# Mutating a nanobody against an archaeal CRM domain

The target, an archaeal CRM domain-containing protein: MMDKVVLGRLALDIPVSVQVGKNGISDALLKELGILLKKRKLIKVRLLRSFLGTSEKKETIEHLATVTQSQVVFARGNTFALYREKL

The starting nanobody: QVQLVESGGGSVQAGGSLRLSCAASGNTIGIFAMGWFRQAPGKEREGVAALLTYNGKTYYADSVKGRFTVSLDNAKNTVYLQMNSLKPEDTALYYCAAIKTPTRKPKLSPSAYDYWGQGTQVTVSA

Here is the predicted structure of the unmutated complex.
Amino acid sequence: MMDKVVLGRLALDIPVSVQVGKNGISDALLKELGILLKKRKLIKVRLLRSFLGTSEKKETIEHLATVTQSQVVFARGNTFALYREKL
Amino acid sequence: QVQLVESGGGSVQAGGSLRLSCAASGNTIGIFAMGWFRQAPGKEREGVAALLTYNGKTYYADSVKGRFTVSLDNAKNTVYLQMNSLKPEDTALYYCAAIKTPTRKPKLSPSAYDYWGQGTQVTVSA
């Protein structure tokens, strides 16, 4: 129910909580994202250079949002924020 | 991790139809794409059809466009290949494949996929 613009603004002031590296989109990563979204609702994720060397950025962001049942509220460079409204 | 089991192969006369199924089990939530590949005797394995799980986008080899349809049943973690108007040239061992991470490689490239099934034989007689 929060406005996407407000959520994107809030995302500027939070630290990166999750980084995606050479191990890609692992089961452990998806479990971590689920836990953090349930606890905090709004989290910031960074895609590391080691990941982006072989993997597609836009499809990754959309895939992760879909799998975690969350909304992308901010994306800048290799960093994006996910928000899960329902608990 | 991810196990893929194909079914639905068999023998059919030219012009006939078959529906292949590929059931995914194990850690399936993170699957990004599923695809169908085939290999005929003496030939390289080639991509047939693929589907992206997050948006439903599909890809087809030119040789099968208009005849084959790939679809996904999320509730059953099962991808299908409906094969219509079959030709003897479609005779091959058909494989299901999956990946969890979006790759820059083409979606119909075998090298883009990490998980593979054992294959199911399709034989089309004249």
């Amino acid at each position: 129910m929060m406005d996407k613009v407000v959520l994107g603004r809030l995302a500027l002031d939070i630290p990166v909580s999750v980084q995606v590296g050479k191990n890609g989109i692992s089961d452990a990563l998806l479990k971590e994202l689920g836990i953090l979204l349930k606890k905090r609702k709004l989290i910031k994720v960074r895609l590391l250079r080691s990941f982006l060397g072989t993997s597609e950025k836009k499809e990754t962001i959309e895939h992760l949002a879909t799998v975690t049942q969350s909304q992308v509220v901010f994306a800048r460079g290799n960093t994006f924020a996910l928000y899960r409204e329902k608990l | 991790q991810v196990q893929l089991v194909e079914s639905g192969g068999g023998s059919v006369q030219a012009g006939g139809s078959l529906r292949l199924s590929c059931a995914a089990s194990g850690n399936t939530i993170g699957i990004f794409a599923m695809g169908w590949f085939r290999q005929a005797p003496g030939k390289e394995r080639e991509g047939v059809a693929a589907l992206l799980t997050y948006n439903g986008k599909t890809y087809y080899a030119d040789s099968v466009k208009g005849r084959f349809t790939v679809s996904l049943d999320n509730a059953k973690n099962t991808v299908y290949l409906q094969m219509n108007s079959l030709k003897p040239e479609d005779t091959a061992l058909y494989y299901c494949a999956a990946i969890k991470t979006p790759t820059r490689k083409p979606k119909l490239s075998p090298s883009a996929y990490d998980y593979w099934g054992q294959g199911t034989q399709v034989t089309v007689s004249a």

The site comprised the target's helical residues Asp27, Leu30, Phe51 to Thr54 and much of Glu59 to Thr66, with loops at Gly24, Ile25, Ser55 and Glu56. Numbering runs sequentially along each chain, without an antibody scheme. All structures and binding outcomes here were computed, not measured.

## Round 1: R104S

The binder's Arg104, in CDR3, hydrogen-bonded to the backbone of target Leu52 and Ser55 and lay against Thr54. With serine there, the nanobody was a far poorer predicted binder, and no reliable complex emerged. Serine is probably too short to replace arginine's bonds to those backbone carbonyls.

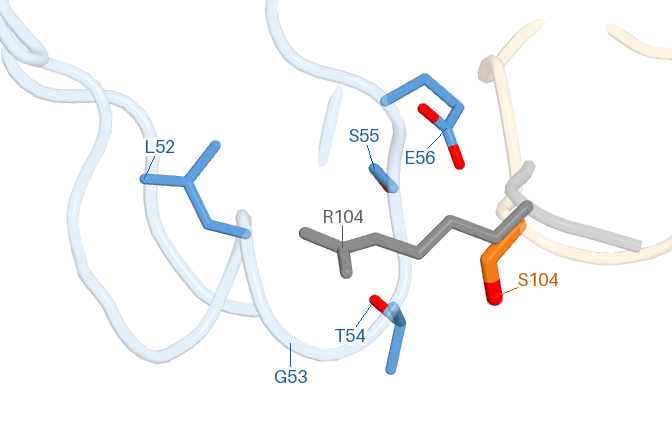
R104S near target Leu52 to Glu56, with the old side chain gray, the new one orange and target residues blue. Only one of the repeated predictions is pictured each time, with dashes for its possible hydrogen bonds; the discussion ignores those that don't recur across predictions.

## Round 2: T101L

Thr101, also in CDR3, hydrogen-bonded to the backbone of target Ile25 and rested on Phe51. Leucine was predicted to be very harmful, leaving the binding mode uncertain. It has no hydroxyl, and may also be too bulky here.

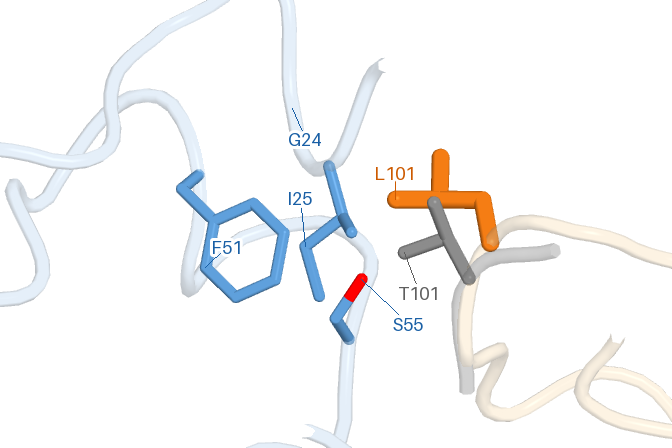
T101L near target Gly24, Ile25, Phe51 and Ser55.

## Round 3: D114A

The binder's Asp114, late in CDR3, had no stable contact with the target. The predicted effect of alanine was positive, and this became the running best. Ala114 made no steady contact either, but binder Thr101 now packed against target Ile25. Removing a negative charge may suit this acidic site, or the loop may have settled differently.

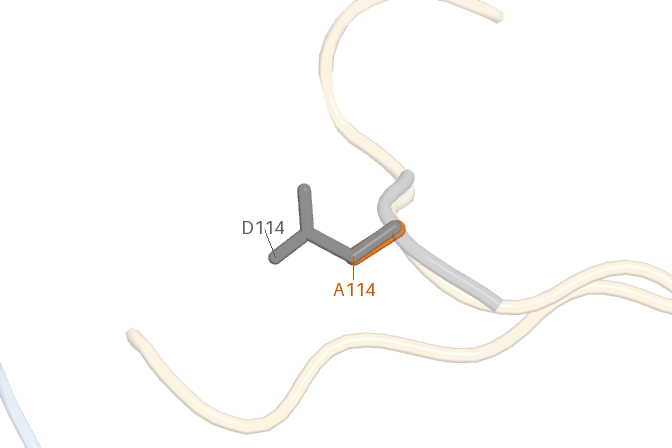
D114A, with no target residue close enough to draw.

## Round 4: I29Q, F32N and T101W

In CDR1, Ile29 grazed target Asp27, Leu30 and Val67, while Phe32 lay against Glu59 and His63. In CDR3, Thr101 bonded to target Ile25 and packed against it and Phe51. Together the mutations made a much poorer predicted binder, with no dependable placement. Lost hydrophobic surface in CDR1 or crowding by tryptophan could each be responsible.

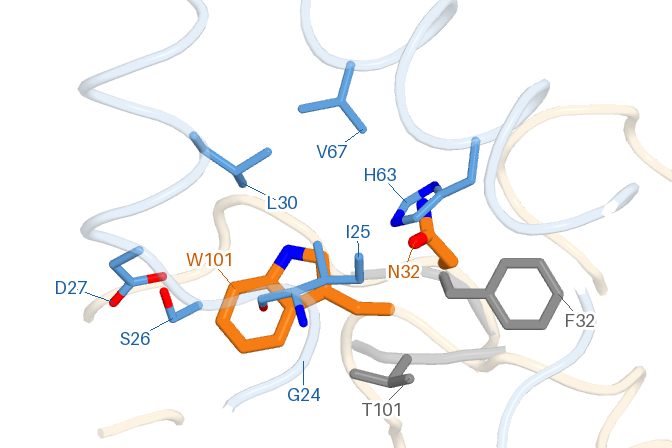
T101W and F32N overlaid on the earlier pose, near target Gly24 to Asp27, Leu30, His63 and Val67.

## Round 5: Y59H

The binder's Tyr59, in CDR2, only brushed target Glu59. The predicted effect of histidine was strongly negative, and the complex could not be modelled with confidence. So light a contact does not explain the loss.

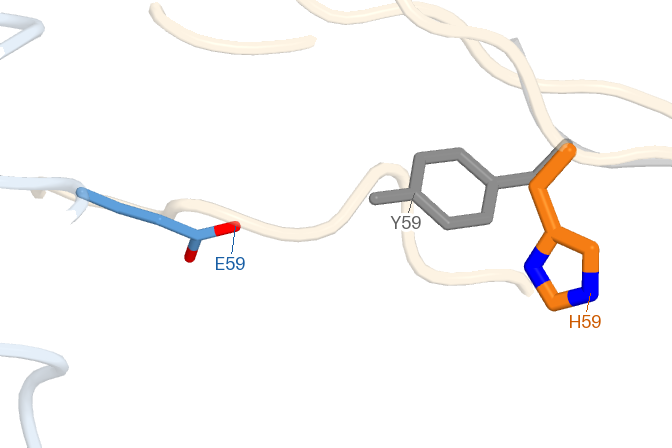
Y59H overlaid on the earlier pose, near target Glu59.

## Round 6: T101V

Valine matches the shape of binder Thr101 but replaces the hydroxyl that bonded to target Ile25 with a methyl group. The mutation was predicted to be harmful. Val101 still packed against Ile25 and Phe51, but the hydrogen bond was gone, although binder Arg104 gained one to the backbone of target Gly53. Alongside leucine's larger loss, this suggests that both the hydroxyl and the compact shape mattered.

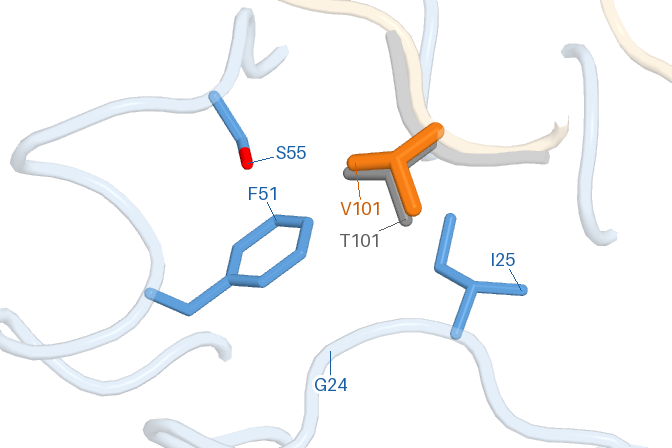
T101V near target Gly24, Ile25, Phe51 and Ser55.

## Round 7: N27D, G30E and R104N

The binder's Asn27 hydrogen-bonded to target Asp27, and its Gly30 backbone to target His63. Arg104 bonded to the target backbone at Leu52, Thr54 and Ser55. The combination was predicted to be very harmful and gave no trustworthy pose. The new carboxylates may have been repelled by target Asp27, and asparagine lacks arginine's reach, but their effects could not be separated.

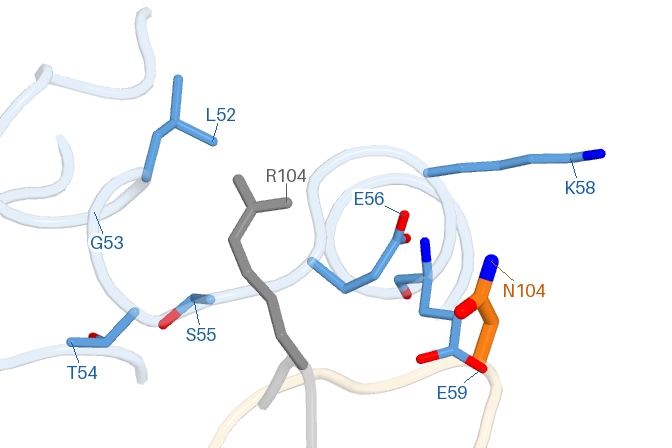
R104N overlaid on the earlier pose, near target Leu52 to Glu56, Lys58 and Glu59.

## Round 8: T28P, Y54R and T103P

Binder Thr28 had no lasting target contact, Tyr54 in CDR2 lay across target Glu62, His63 and Thr66, and Thr103 skimmed Thr54 to Glu56 and Glu59. This variant was a far poorer predicted binder, with an unresolved binding mode. The prolines may have distorted their loops, or the loss of tyrosine's flat ring may have been to blame.

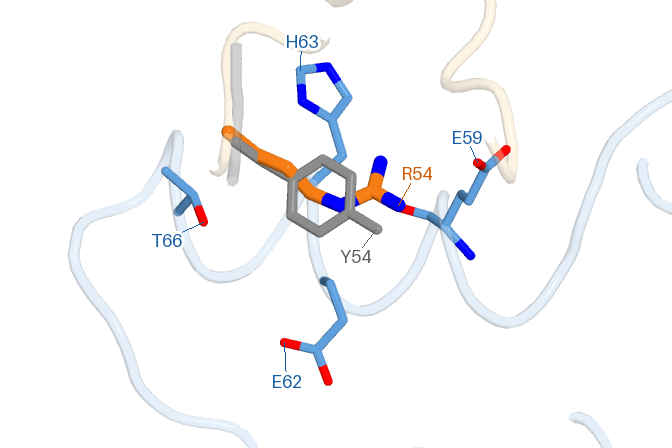
Y54R overlaid on the earlier pose, near target Glu59, Glu62, His63 and Thr66.

## Round 9: T103K

Here binder Thr103, lightly touching target Thr54 to Glu56 and Glu59, was mutated alone. Lysine was predicted to be helpful, and it joined D114A in the running best. Lys103 only grazed Thr54 to Glu56, and binder Thr101 stopped packing against target Ile25. No new salt bridge appeared, so longer-range attraction to the nearby glutamates is only a plausible explanation.

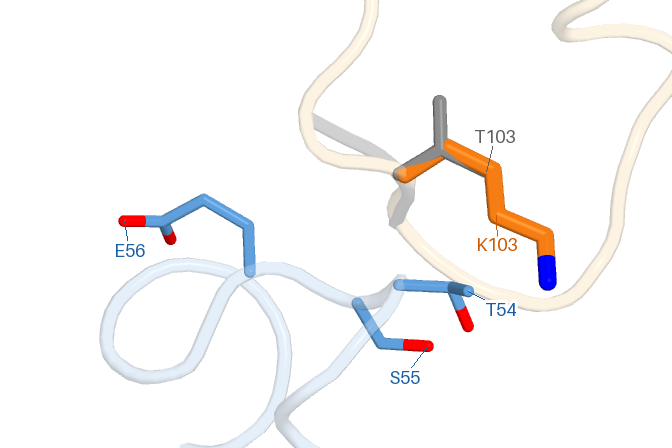
T103K near target Thr54, Ser55 and Glu56.

## Round 10: F32L, Y54R and K105G

Binder Phe32 rested on target Glu59 and His63. Tyr54 packed against Glu62, His63 and Thr66 and now also hydrogen-bonded to Glu62, while binder Lys105 had no steady contact. The predicted effect was strongly negative.

Leu32 kept only His63, and Arg54 formed a salt bridge with Glu62 but lost tyrosine's packing. Binder Thr101 regained its packing on target Ile25, while Arg104 lost its packing on Thr54. A salt bridge probably could not make up for the aromatic rings that had covered this helix, though the glycine may also have contributed.

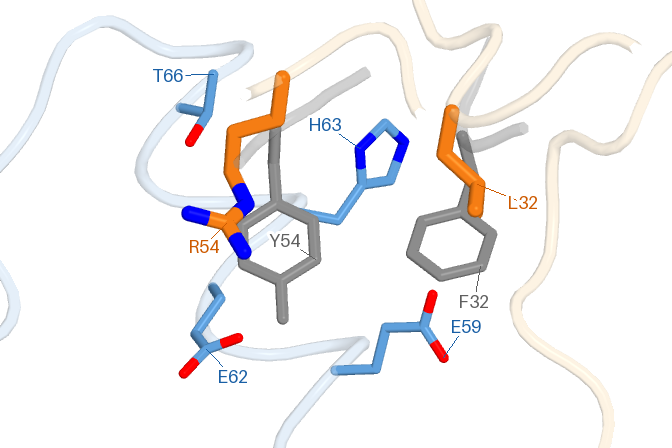
Y54R and F32L near target Glu59, Glu62, His63 and Thr66.

## Round 11: G30Y

The binder's Gly30 held target His63 through a backbone hydrogen bond. Tyrosine in its place gave a much poorer predicted binder. The bond survived and the ring packed against target Leu30 and Val67, but binder Arg104 no longer packed on target Thr54. Making room for the ring may have disturbed the fit elsewhere.

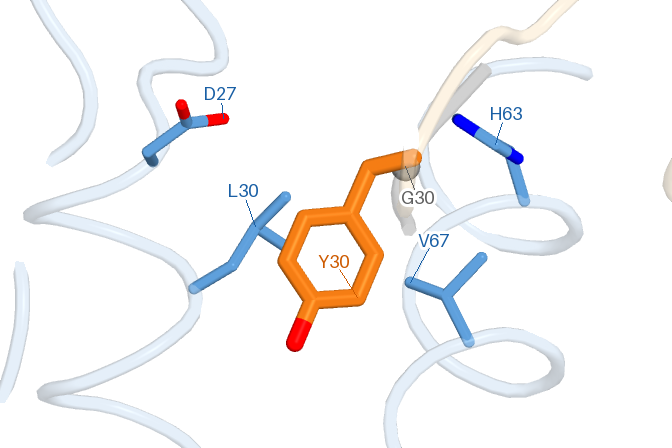
G30Y near target Asp27, Leu30, His63 and Val67.

## Round 12: G30L

Leucine was next tried at binder Gly30, beside target His63. It was predicted to be harmful, though less so than tyrosine. The new side chain touched target Ser26, Asp27, Leu30 and Val67, and the backbone bond remained. However, the binder lost Tyr54's packing on His63, Lys100's salt bridge to Asp27 and Thr101's hydrogen bond to Ile25. Both substitutions added local contacts at the expense of others, suggesting that glycine let CDR1 sit close to the target.

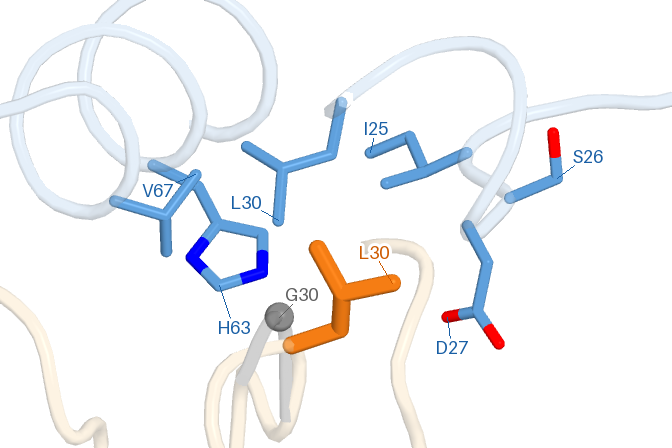
G30L near target Ile25 to Asp27, Leu30, His63 and Val67.

## Round 13: P102V

Binder Pro102 packed against target Glu59 and Thr60 and made a backbone-to-backbone hydrogen bond with Glu56. With valine, the predicted effect was severely negative and no convincing complex formed. Proline's ring probably held CDR3 in the shape that these contacts required.

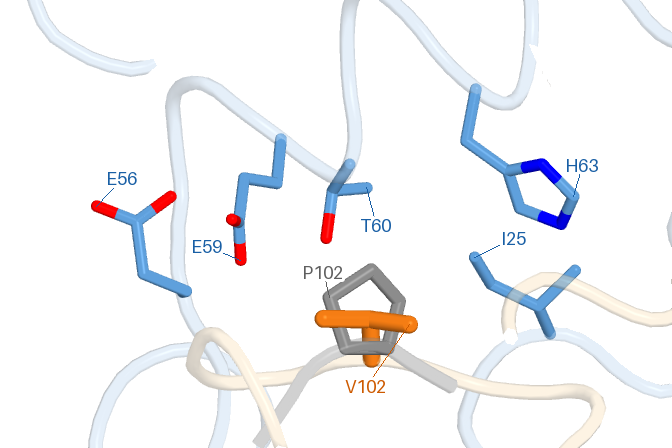
P102V overlaid on the earlier pose, near target Ile25, Glu56, Glu59, Thr60 and His63.

## Round 14: I99Q, K105N and P106G

None of the CDR3 residues Ile99, Lys105 and Pro106 touched the target consistently. The triple mutant was a better predicted binder and became the running best.

Of the new residues, only Asn105 grazed the target, at Glu56. Binder Thr101 packed against Ile25 again, and Arg104 gained a hydrogen bond to the Gly53 backbone. Meanwhile, Arg104 lost its packing on Ser55 and binder Lys100 lost a backbone hydrogen bond to His63. The loop may have settled into a better fit, but no single mutation can be credited.

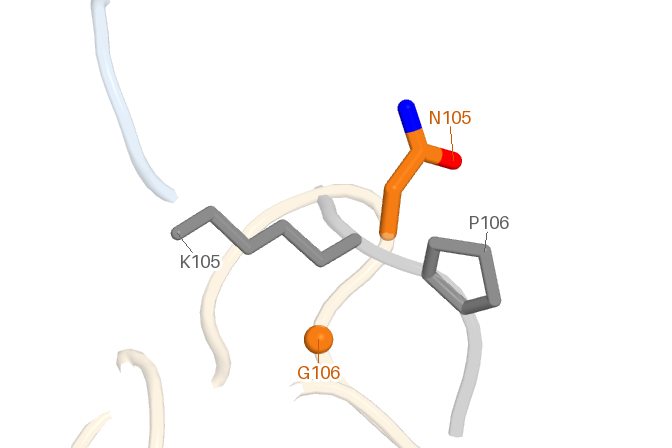
K105N and P106G, with no target residue close enough to draw.

## Round 15: N27P

The binder's Asn27 both touched and hydrogen-bonded to target Asp27. Proline was predicted to be harmless, but offered no gain and was not kept. Pro27 preserved the packing without the hydrogen bond, which suggests that this bond contributed little.

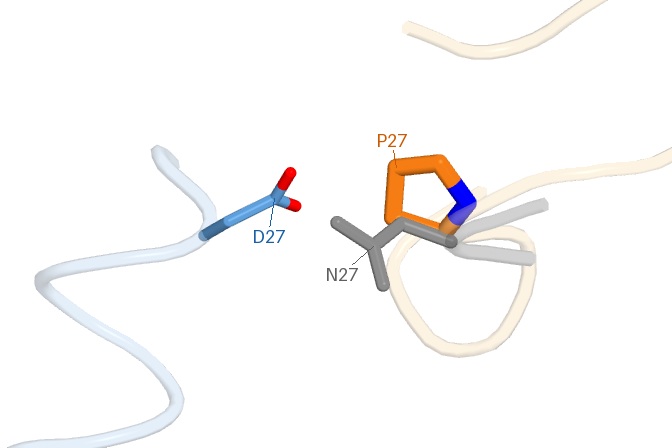
N27P near target Asp27.

## Round 16: F32M, P102L and R104S

Binder Phe32 lay against target Glu59 and His63, Pro102 engaged Glu56, Glu59 and Thr60, and Arg104 bonded along the backbone from Leu52 to Ser55. Replacing them produced a far poorer predicted binder that could not be reliably placed. This agreed with the earlier single mutations at 102 and 104, while methionine's own effect remained unknown.

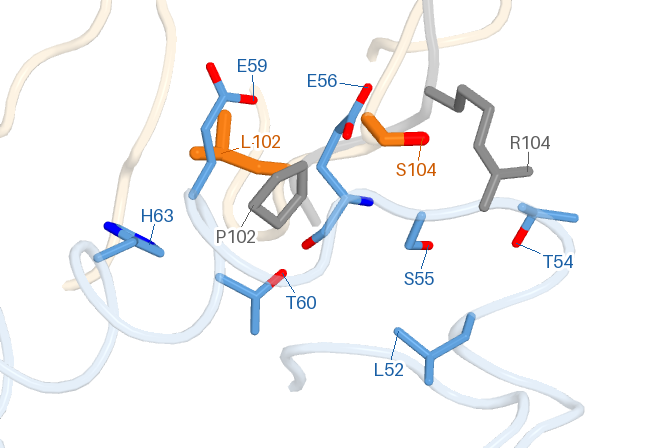
R104S and P102L overlaid on the earlier pose, near target Leu52, Thr54 to Glu56, Glu59, Thr60 and His63.

## The best design

The overall best came from round 14 and carried I99Q, T103K, K105N, P106G and D114A. It was a far better predicted binder than the start, with a confidently modelled interface.

Its sequence: QVQLVESGGGSVQAGGSLRLSCAASGNTIGIFAMGWFRQAPGKEREGVAALLTYNGKTYYADSVKGRFTVSLDNAKNTVYLQMNSLKPEDTALYYCAAQKTPKRNGKLSPSAYAYWGQGTQVTVSA

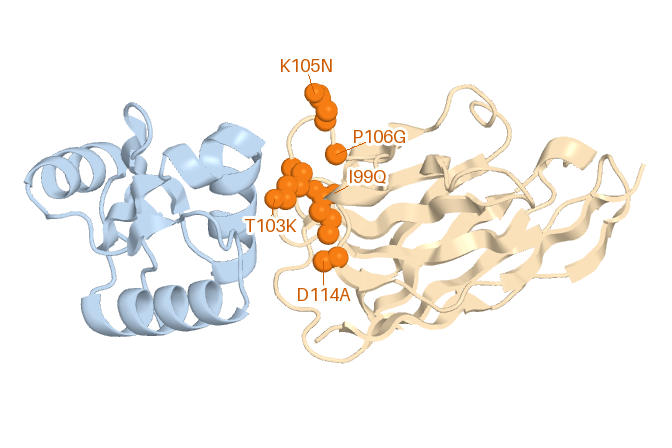
The final complex, with the target pale blue, the binder pale orange and the side chains that differ from the start as orange spheres.

## What this target wants

The predictions favor a conserved CDR3 core: a small hydroxyl-bearing threonine at 101 for target Ile25 and Phe51, a rigid proline at 102 against Glu59 and Thr60, and a long arginine at 104 to reach the backbone from Leu52 to Ser55. Binder Lys100 and Lys107 formed salt bridges with target Asp27 and Glu59, though neither lysine was mutated.

Along the target's His63 helix, the predictions favor glycine at binder position 30 and probably aromatic rings at 32 and 54, which were changed only in combinations. Binder Tyr59 was also worth keeping, for unclear reasons.

The predicted gains came from CDR3 positions with little or no direct contact, including removal of an acid at 114 and addition of a lysine at 103. The predictions argue against bulk at 30 or 101, short side chains at 104, and new contacts that come at the cost of established ones.